A binder for this site on the very short patch repair endonuclease, a bacterial DNA repair enzyme, has to cover two kinds of surface at once. One is a helix on which charged side chains lie beside nonpolar ones, and the other is a neighbouring loop that contains glycine and proline. The problem is to bury the greasy parts without depriving the polar groups of the partners they would otherwise find in water.

The target sequence is: MLKTMRVPTTPQRSRMMSSIRGKNTRPERILRSLLFARGFRYRLHVRGLPGSPDLVFPKRKAVVFVHGCFWHRHEGCRYTTTPRTNEDFWRQKFQGNVARDRRHAEMLHALGWRVAVVWECALKHSVEETAQAVEEWLHGDEDVLVIGQSID

The starting design, a 78-residue helical minibinder, is: MKLSKEERRKALEFMEEFLGQVSAEIMRAASDKELKTIAKRLAKAFLRLYGVSPKKEQDVYEIFYKLLKEANKEAKKQ

Predicted complex (target, then binder):
Amino acid sequence: MLKTMRVPTTPQRSRMMSSIRGKNTRPERILRSLLFARGFRYRLHVRGLPGSPDLVFPKRKAVVFVHGCFWHRHEGCRYTTTPRTNEDFWRQKFQGNVARDRRHAEMLHALGWRVAVVWECALKHSVEETAQAVEEWLHGDEDVLVIGQSID
Amino acid sequence: MKLSKEERRKALEFMEEFLGQVSAEIMRAASDKELKTIAKRLAKAFLRLYGVSPKKEQDVYEIFYKLLKEANKEAKKQ
């Protein structure tokens, strides 16, 4: 049985719900500060592209998604836990998220964009190493980057 | 090769999502050559994502290209 939750709208609850959205997170802000310091220019959360990528680099025709491991289902990651209650609800939601992420990546490739996925576990492990990997990929011509703590 | 009713439904849903995610500016700026390239890439992606026979690629492409052309035309009216 799913519990119905209605959150009253107050300033504190509104700010809390905003922090849960998974956009403009603390690790994401650090990553983009390091990339900016390294000379990259980007746009944030552009809505005219599939999936509204977190970072858009027009000069390199590249986008970066910063994925929370729980919500986007980083395979093999310790943060990709599955709640034991309401299992059907969570399974359906996670399947939908994974399928949508795959569709949006393919749509971006069809538009000619290069796509990087940065798992938040990589940022938790080392923002500097993650920024270095993203920089090297941005300077190259590879279509795809996936970086996580347990993925080379 | 003819798409099944279910395959056609999924193809239309895939394109509705794509067109809803892409700005009118991008659609307006696309040349016809770019629209054909996009349609070919979307068709291949659709086959892969939905497990549809490669033999149906041309039929999927034609659906997607027609829809992209219509979207491009509508975007240019603005």

Nothing here has been tested at the bench, so the structures and all changes in binding are a model's predictions.

In the starting complex, the binder's first and third helices lie against the target helix. From the first, F14 touches target R103 and M107, F18 touches M107 and L111, and E17 forms a salt bridge with R103. From the third, I38, R41, L42, A45, R48 and L49 run along the target from L111 back to R102. Binder Q21, V22 and S23 meet the target loop between G48 and G51. Both chains have a leucine at position 49, so these two need to be kept apart.

Each trial makes a mutation in the working design, meaning the best design so far, and is compared with it. Mutations are always in the binder.

Trial 1 makes A30→Y, and the modelled interaction gets stronger. The alanine, in a binder loop, has no lasting contact with the target, whereas the tyrosine reaches target L111. Elsewhere, binder F18 gains a contact with target P50, and binder I26 with target G48. An aromatic ring offers a broad surface to a leucine, so the gain plausibly comes from covering more nonpolar area, perhaps helped by a closer fit to the target loop. Y30 becomes part of the working design.

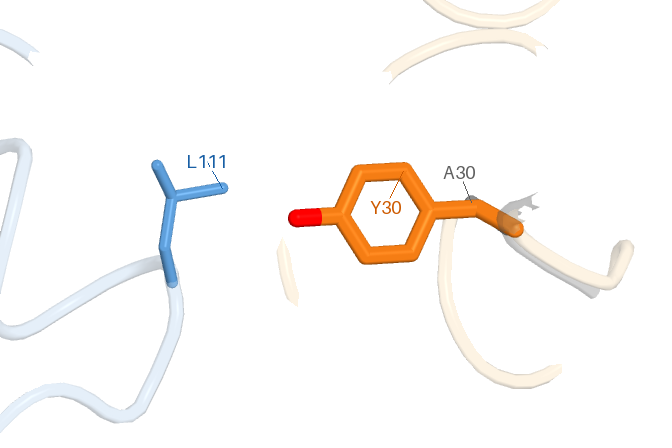
A30→Y is shown beside target L111, with the old side chain in gray, the new one in orange and target residues in blue. These views use one predicted model apiece and draw its polar contacts as dashes; a bond that most other predictions lack is treated as absent in the text.

In trial 2, L49→F is predicted to weaken binding greatly. The binder's leucine, on its third helix, rests against target R102, R103 and E106. These residues are charged at their tips, but their carbon stems can support a nonpolar neighbour. Phenylalanine keeps both arginines, loses E106 and picks up A99, which suggests that a flat, larger ring cannot sit where the branched leucine does. The leucine stays.

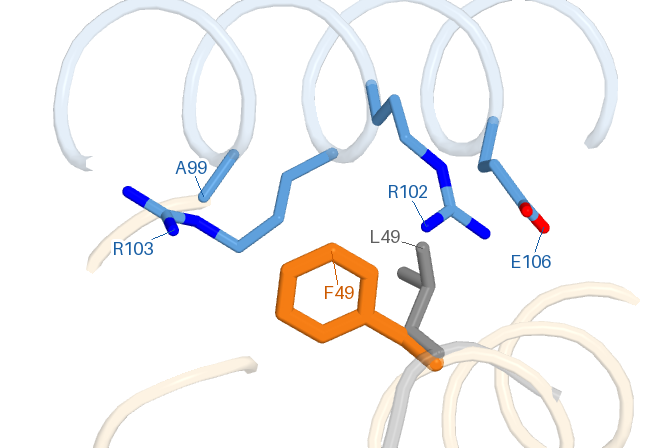
L49→F is shown with target A99, R102, R103 and E106.

Trial 3 introduces R41→L, which is predicted to destabilize the complex severely. Both arginine and leucine at this third-helix position touch target A110, and the only contact lost is between binder F18 and target P50. That small difference does not readily explain so large an effect. Arginine's length and polar tip may matter beside the end of the target helix, and it is retained.

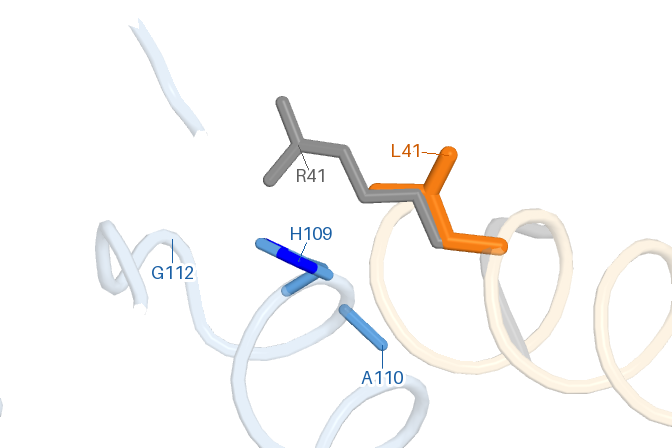
R41→L is shown with target H109, A110 and G112.

With E17→R in trial 4, the modelled interaction gets much weaker. Besides its salt bridge to target R103, the glutamate hydrogen bonds to H104 and lies against M107. Arginine loses all of these interactions and, although it still touches R103, places a positive charge beside another positive charge. Trading attraction for repulsion is a likely part of the penalty, and the mutation is dropped.

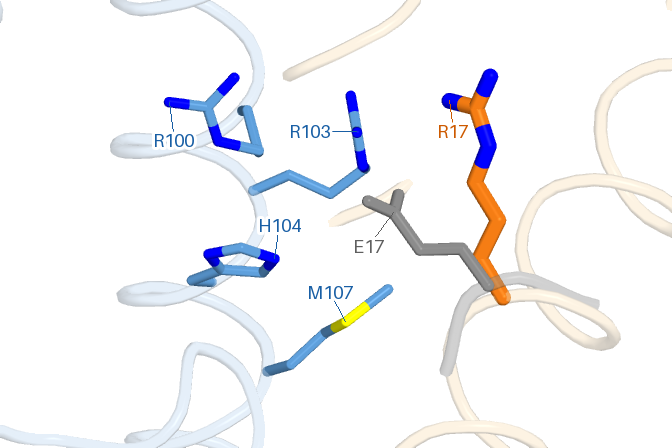
E17→R is shown with target R100, R103, H104 and M107.

Trial 5 returns to the binder's third helix with L49→Q, and predicted binding weakens sharply. A polar side chain might seem a natural match for charged neighbours, yet glutamine only rests on target R102 and R103, forms no hydrogen bond with them and loses E106. Binder Q21 gains a hydrogen bond and packing with target H104, without rescuing the design. Since both phenylalanine and glutamine lose E106, leucine's shape probably matters along with its nonpolar character. The working design is unchanged.

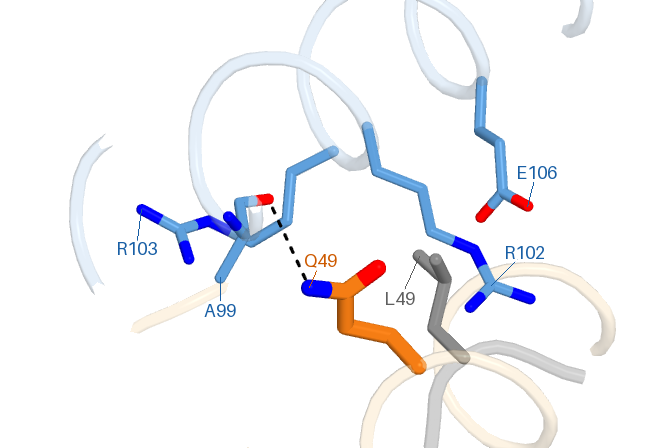
L49→Q is shown with target A99, R102, R103 and E106.

In trial 6, L49→W is predicted to destabilize the complex greatly. The model finds no reliable pose for this variant, so there are no new contacts to set against those of the binder's leucine with target R102, R103 and E106. The bulky indole may simply not fit, which would agree with the phenylalanine result. Leucine again remains.

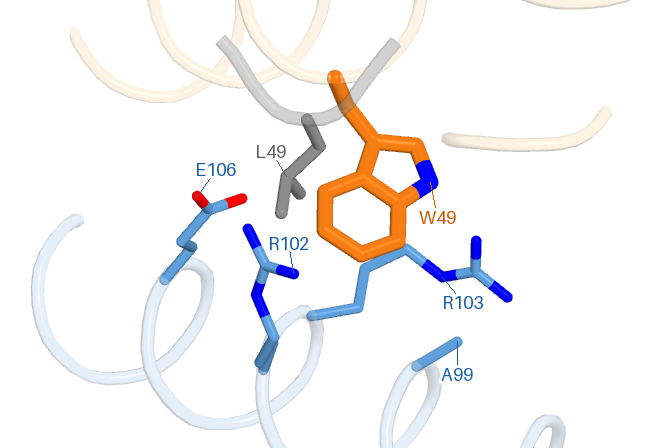
L49→W is shown with target A99, R102, R103 and E106.

Trial 7 makes E17→T, and the modelled interaction becomes far weaker. Threonine keeps the contact with target M107, but it is short and uncharged, and both the salt bridge to R103 and the hydrogen bond to H104 disappear. Binder Q21 forms a hydrogen bond to H104, which does not make up the loss. Threonine introduces no charge repulsion, so the two mutations at position 17 together suggest that the glutamate's own polar interactions are valuable. E17 is kept.

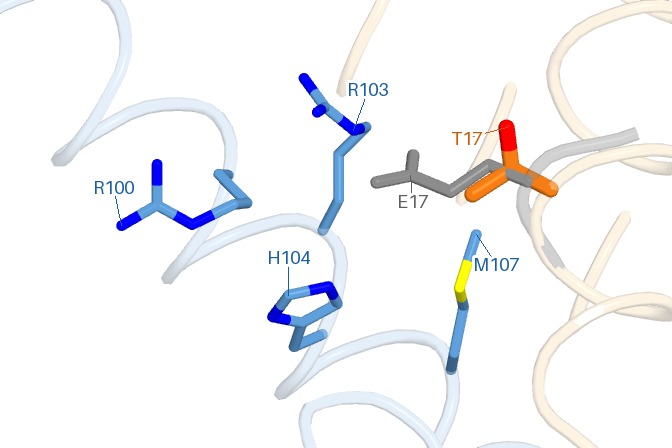
E17→T is shown with target R100, R103, H104 and M107.

Trial 8 brings A45→H, which is predicted to weaken binding severely. The alanine, on the third helix, sits against target E106. With histidine the pose is too uncertain for contacts to be assigned. An alanine in direct contact often marks a close approach between helices, so lack of room for a ring is a reasonable guess. The alanine is left in place.

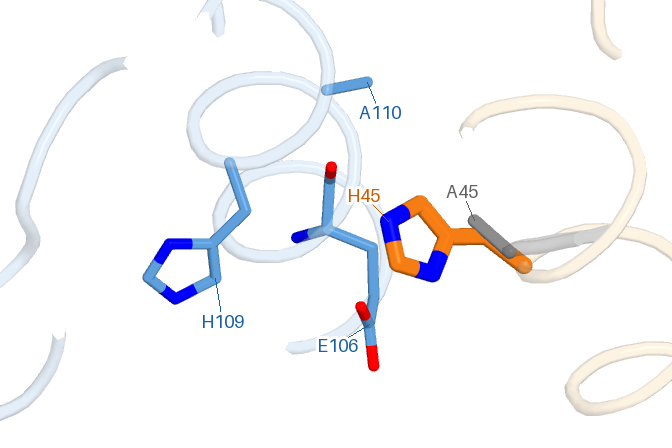
A45→H is shown with target E106, H109 and A110.

In trial 9, K55→E is predicted to stabilize the complex. This position is on the binder's fourth helix, and neither lysine nor glutamate makes a steady contact with the target. Some distance away, binder Q21 gains a hydrogen bond and packing with target H104, but that also happened with L49→Q, so the contacts alone do not account for the result. A less positive binder might suit an arginine-rich site, or the mutation might adjust the binder's own fold. E55 is carried forward alongside Y30.

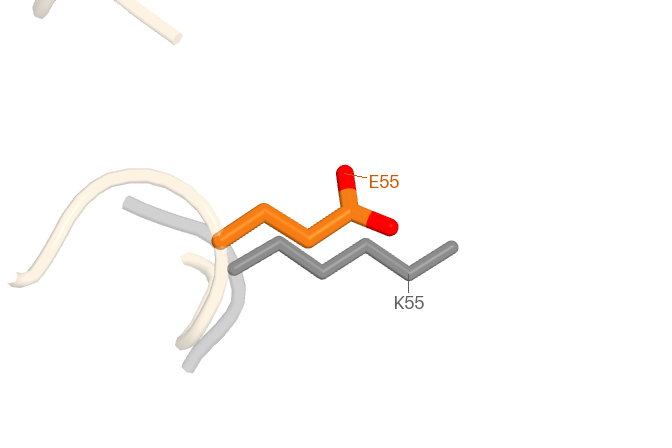
K55→E is shown with no target residue near enough to be drawn.

With V22→Q in trial 10, the modelled interaction weakens by a wide margin. The valine, in the loop after the binder's first helix, lies on target P50, whereas glutamine only grazes G48 and L111. Its neighbours suffer too: binder Q21 loses its backbone hydrogen bond with target L49 and its packing on H104, and binder S23 loses its backbone hydrogen bond with target G48. A compact nonpolar side chain on the proline ring appears to hold the two backbones in register. Valine stays.

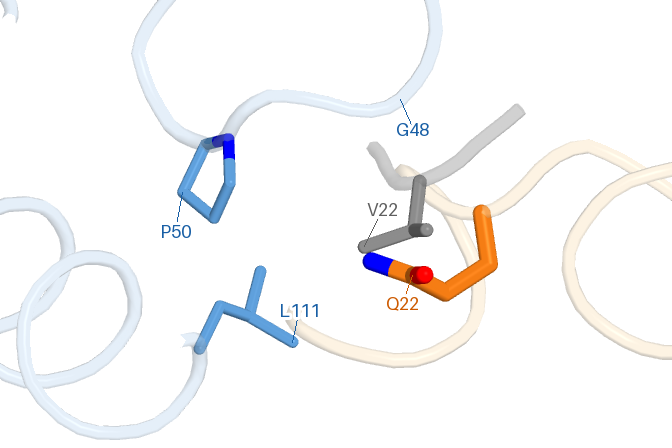
V22→Q is shown with target G48, P50 and L111.

Trial 11 makes F14→W, which is predicted to weaken binding. In the working design, this first-helix phenylalanine contacts target M107. Tryptophan keeps that contact and adds R103, but binder L42 loses its own contact with M107. The larger ring may disturb the way several side chains share the methionine, so reaching another residue need not be a net gain. F14 is retained.

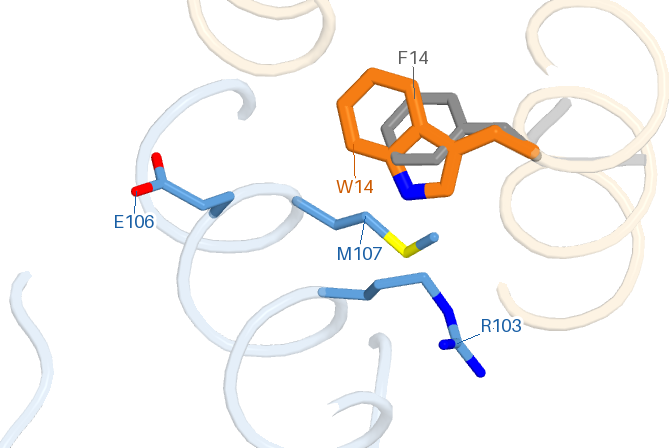
F14→W is shown with target R103, E106 and M107.

After I26→Y in trial 12, predicted binding is about the same. Isoleucine and tyrosine at this second-helix position both lie against target G48 and L49, so the ring appears to be accommodated without finding a new partner. Binder R41 loses a hydrogen bond that it makes in the working design to the backbone of target A110, with no clear net cost. With no advantage to the tyrosine, I26 remains.

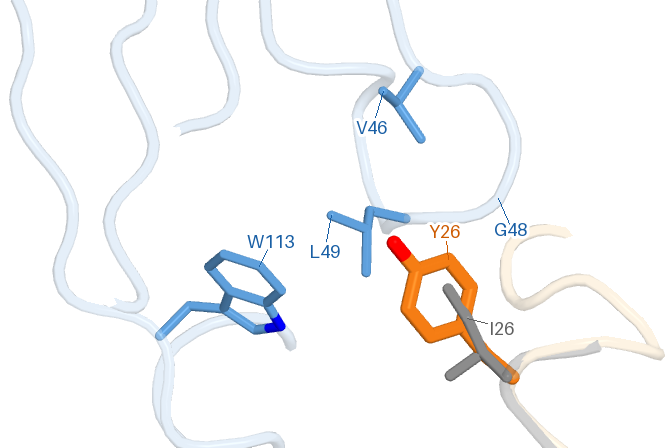
I26→Y is shown with target V46, G48, L49 and W113.

Trial 13 introduces Q21→M and leaves the modelled interaction essentially unchanged. The glutamine, at the end of the first helix, touches target P50 and H104 and hydrogen bonds through its side chain to H104 and the backbone of G51. Methionine gives up those hydrogen bonds, but keeps the packing and the backbone bond to target L49, and also reaches M107. Extra nonpolar contact seems to offset the lost polar interactions. The working design keeps glutamine.

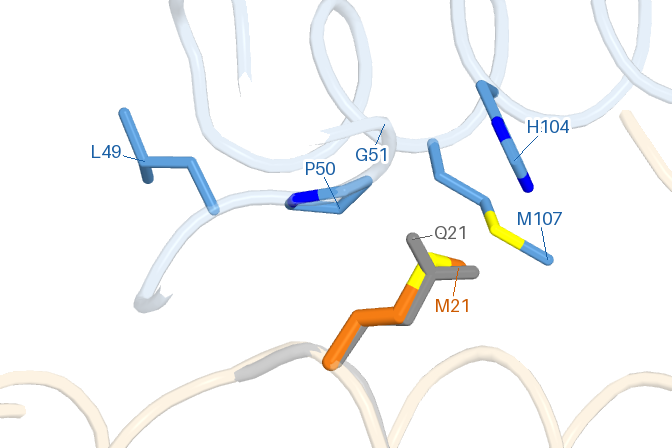
Q21→M is shown with target L49, P50, G51, H104 and M107.

In trial 14, L42→T is predicted to destabilize the complex. The leucine reaches from the third helix to target M107 and A110, while the shorter, more polar threonine only brushes A110. Binder F18 also loses target P50, and binder Q21 loses its hold on H104. The likely cause is a gap in the nonpolar centre of the interface that loosens the surrounding contacts. The mutation is not kept.

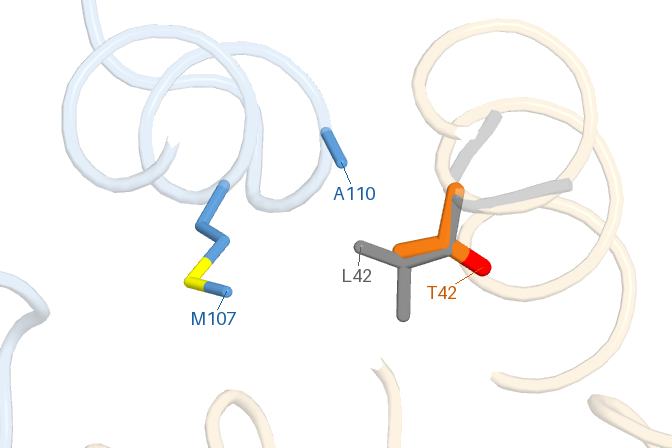
L42→T is shown with target M107 and A110.

Trial 15 makes R41→F, and the modelled interaction gets much weaker. In the working design, arginine both rests on target A110 and hydrogen bonds to its backbone. Phenylalanine cannot make that bond, and the model gives no dependable pose for the variant. Both nonpolar replacements at position 41 fare poorly, which hints at a need for a long, flexible, polar side chain. The hydrogen bond is unlikely to be the whole explanation, since I26→Y loses it without evident harm. R41 stays.

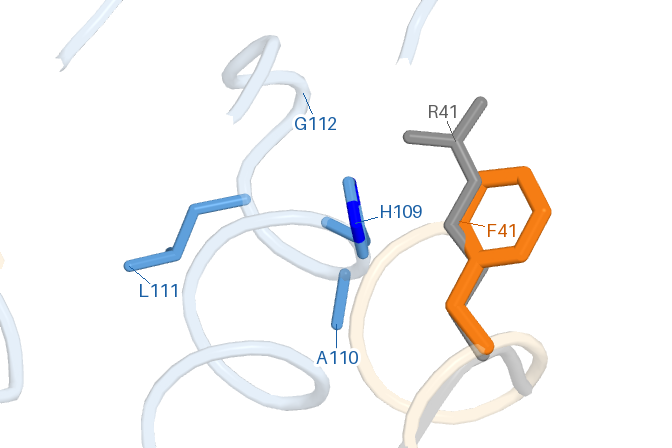
R41→F is shown with target H109, A110, L111 and G112.

With I38→L in trial 16, the predicted stability of the complex hardly changes. Leucine at this third-helix position preserves isoleucine's contact with target L111 and adds A110. Meanwhile, binder F18 loses target P50, I26 loses G48, and Y30 loses L111. The two isomers seem to offer alternative packing arrangements whose gains and losses balance, and isoleucine is retained.

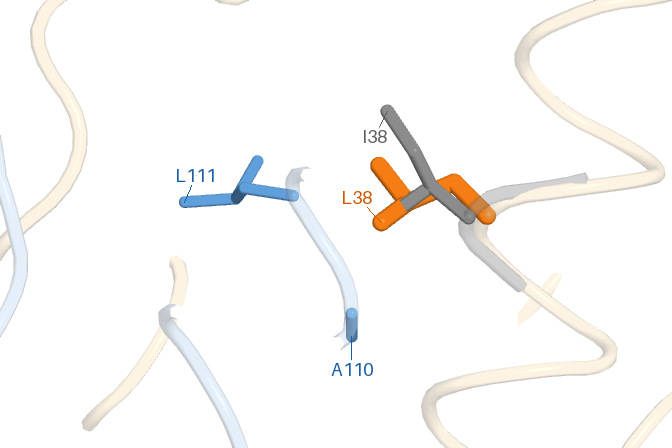
I38→L is shown with target A110 and L111.

In trial 17, Q21→A is predicted to weaken binding. Alanine keeps the backbone hydrogen bond with target L49 and still touches P50, but it cannot reach H104 or hydrogen bond to G51. Methionine also lacks the side-chain hydrogen bonds and is tolerated, so the more probable trouble with alanine is that it leaves the space beside H104 unfilled. Q21 remains.

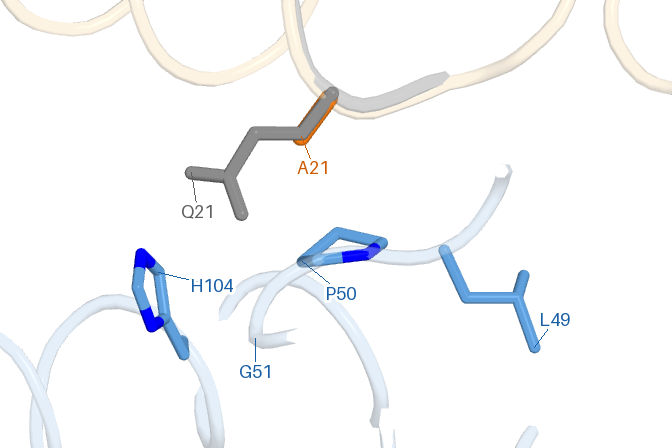
Q21→A is shown with target L49, P50, G51 and H104.

The best design overall is therefore A30→Y + K55→E. It is predicted to bind far more strongly than the starting design, and its interface is modelled with confidence.

Its sequence is: MKLSKEERRKALEFMEEFLGQVSAEIMRAYSDKELKTIAKRLAKAFLRLYGVSPEKEQDVYEIFYKLLKEANKEAKKQ

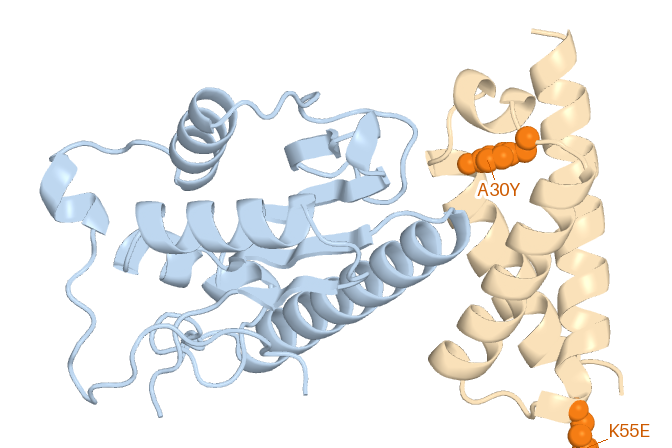
The final complex is shown with the target in pale blue, the binder in pale orange and the side chains from A30→Y + K55→E as orange spheres.

For this target, the predictions favor a closely fitted nonpolar centre with well-placed polar partners around it. Binder F14, F18 and L42 cover target M107, while F18, I38 and Y30 surround L111. Position 14 does better with phenylalanine than tryptophan, position 42 with leucine than threonine, and position 30 with tyrosine than alanine. Along the charged stretch of the target helix, the favored arrangement has glutamate at binder position 17 facing R103 and H104, a small residue at 45 against E106, and leucine at 49 on R102, R103 and E106. Arginine is preferred at binder position 41, beside target A110. Binder R48 pairs with target E106, though its contribution is untested.

At the target loop, the predictions favor valine at binder position 22 on P50, backbone hydrogen bonds on either side of it, and a side chain at 21 long enough to reach H104, whether glutamine or methionine. Binder positions 26 and 38 allow some freedom, and glutamate is preferred to lysine at 55, outside the interface. The changes to avoid are losing the acidic side chain at 17, putting rings at 45 or 49, making 22, 42 or 49 polar, making 41 nonpolar, and cutting 21 back to alanine.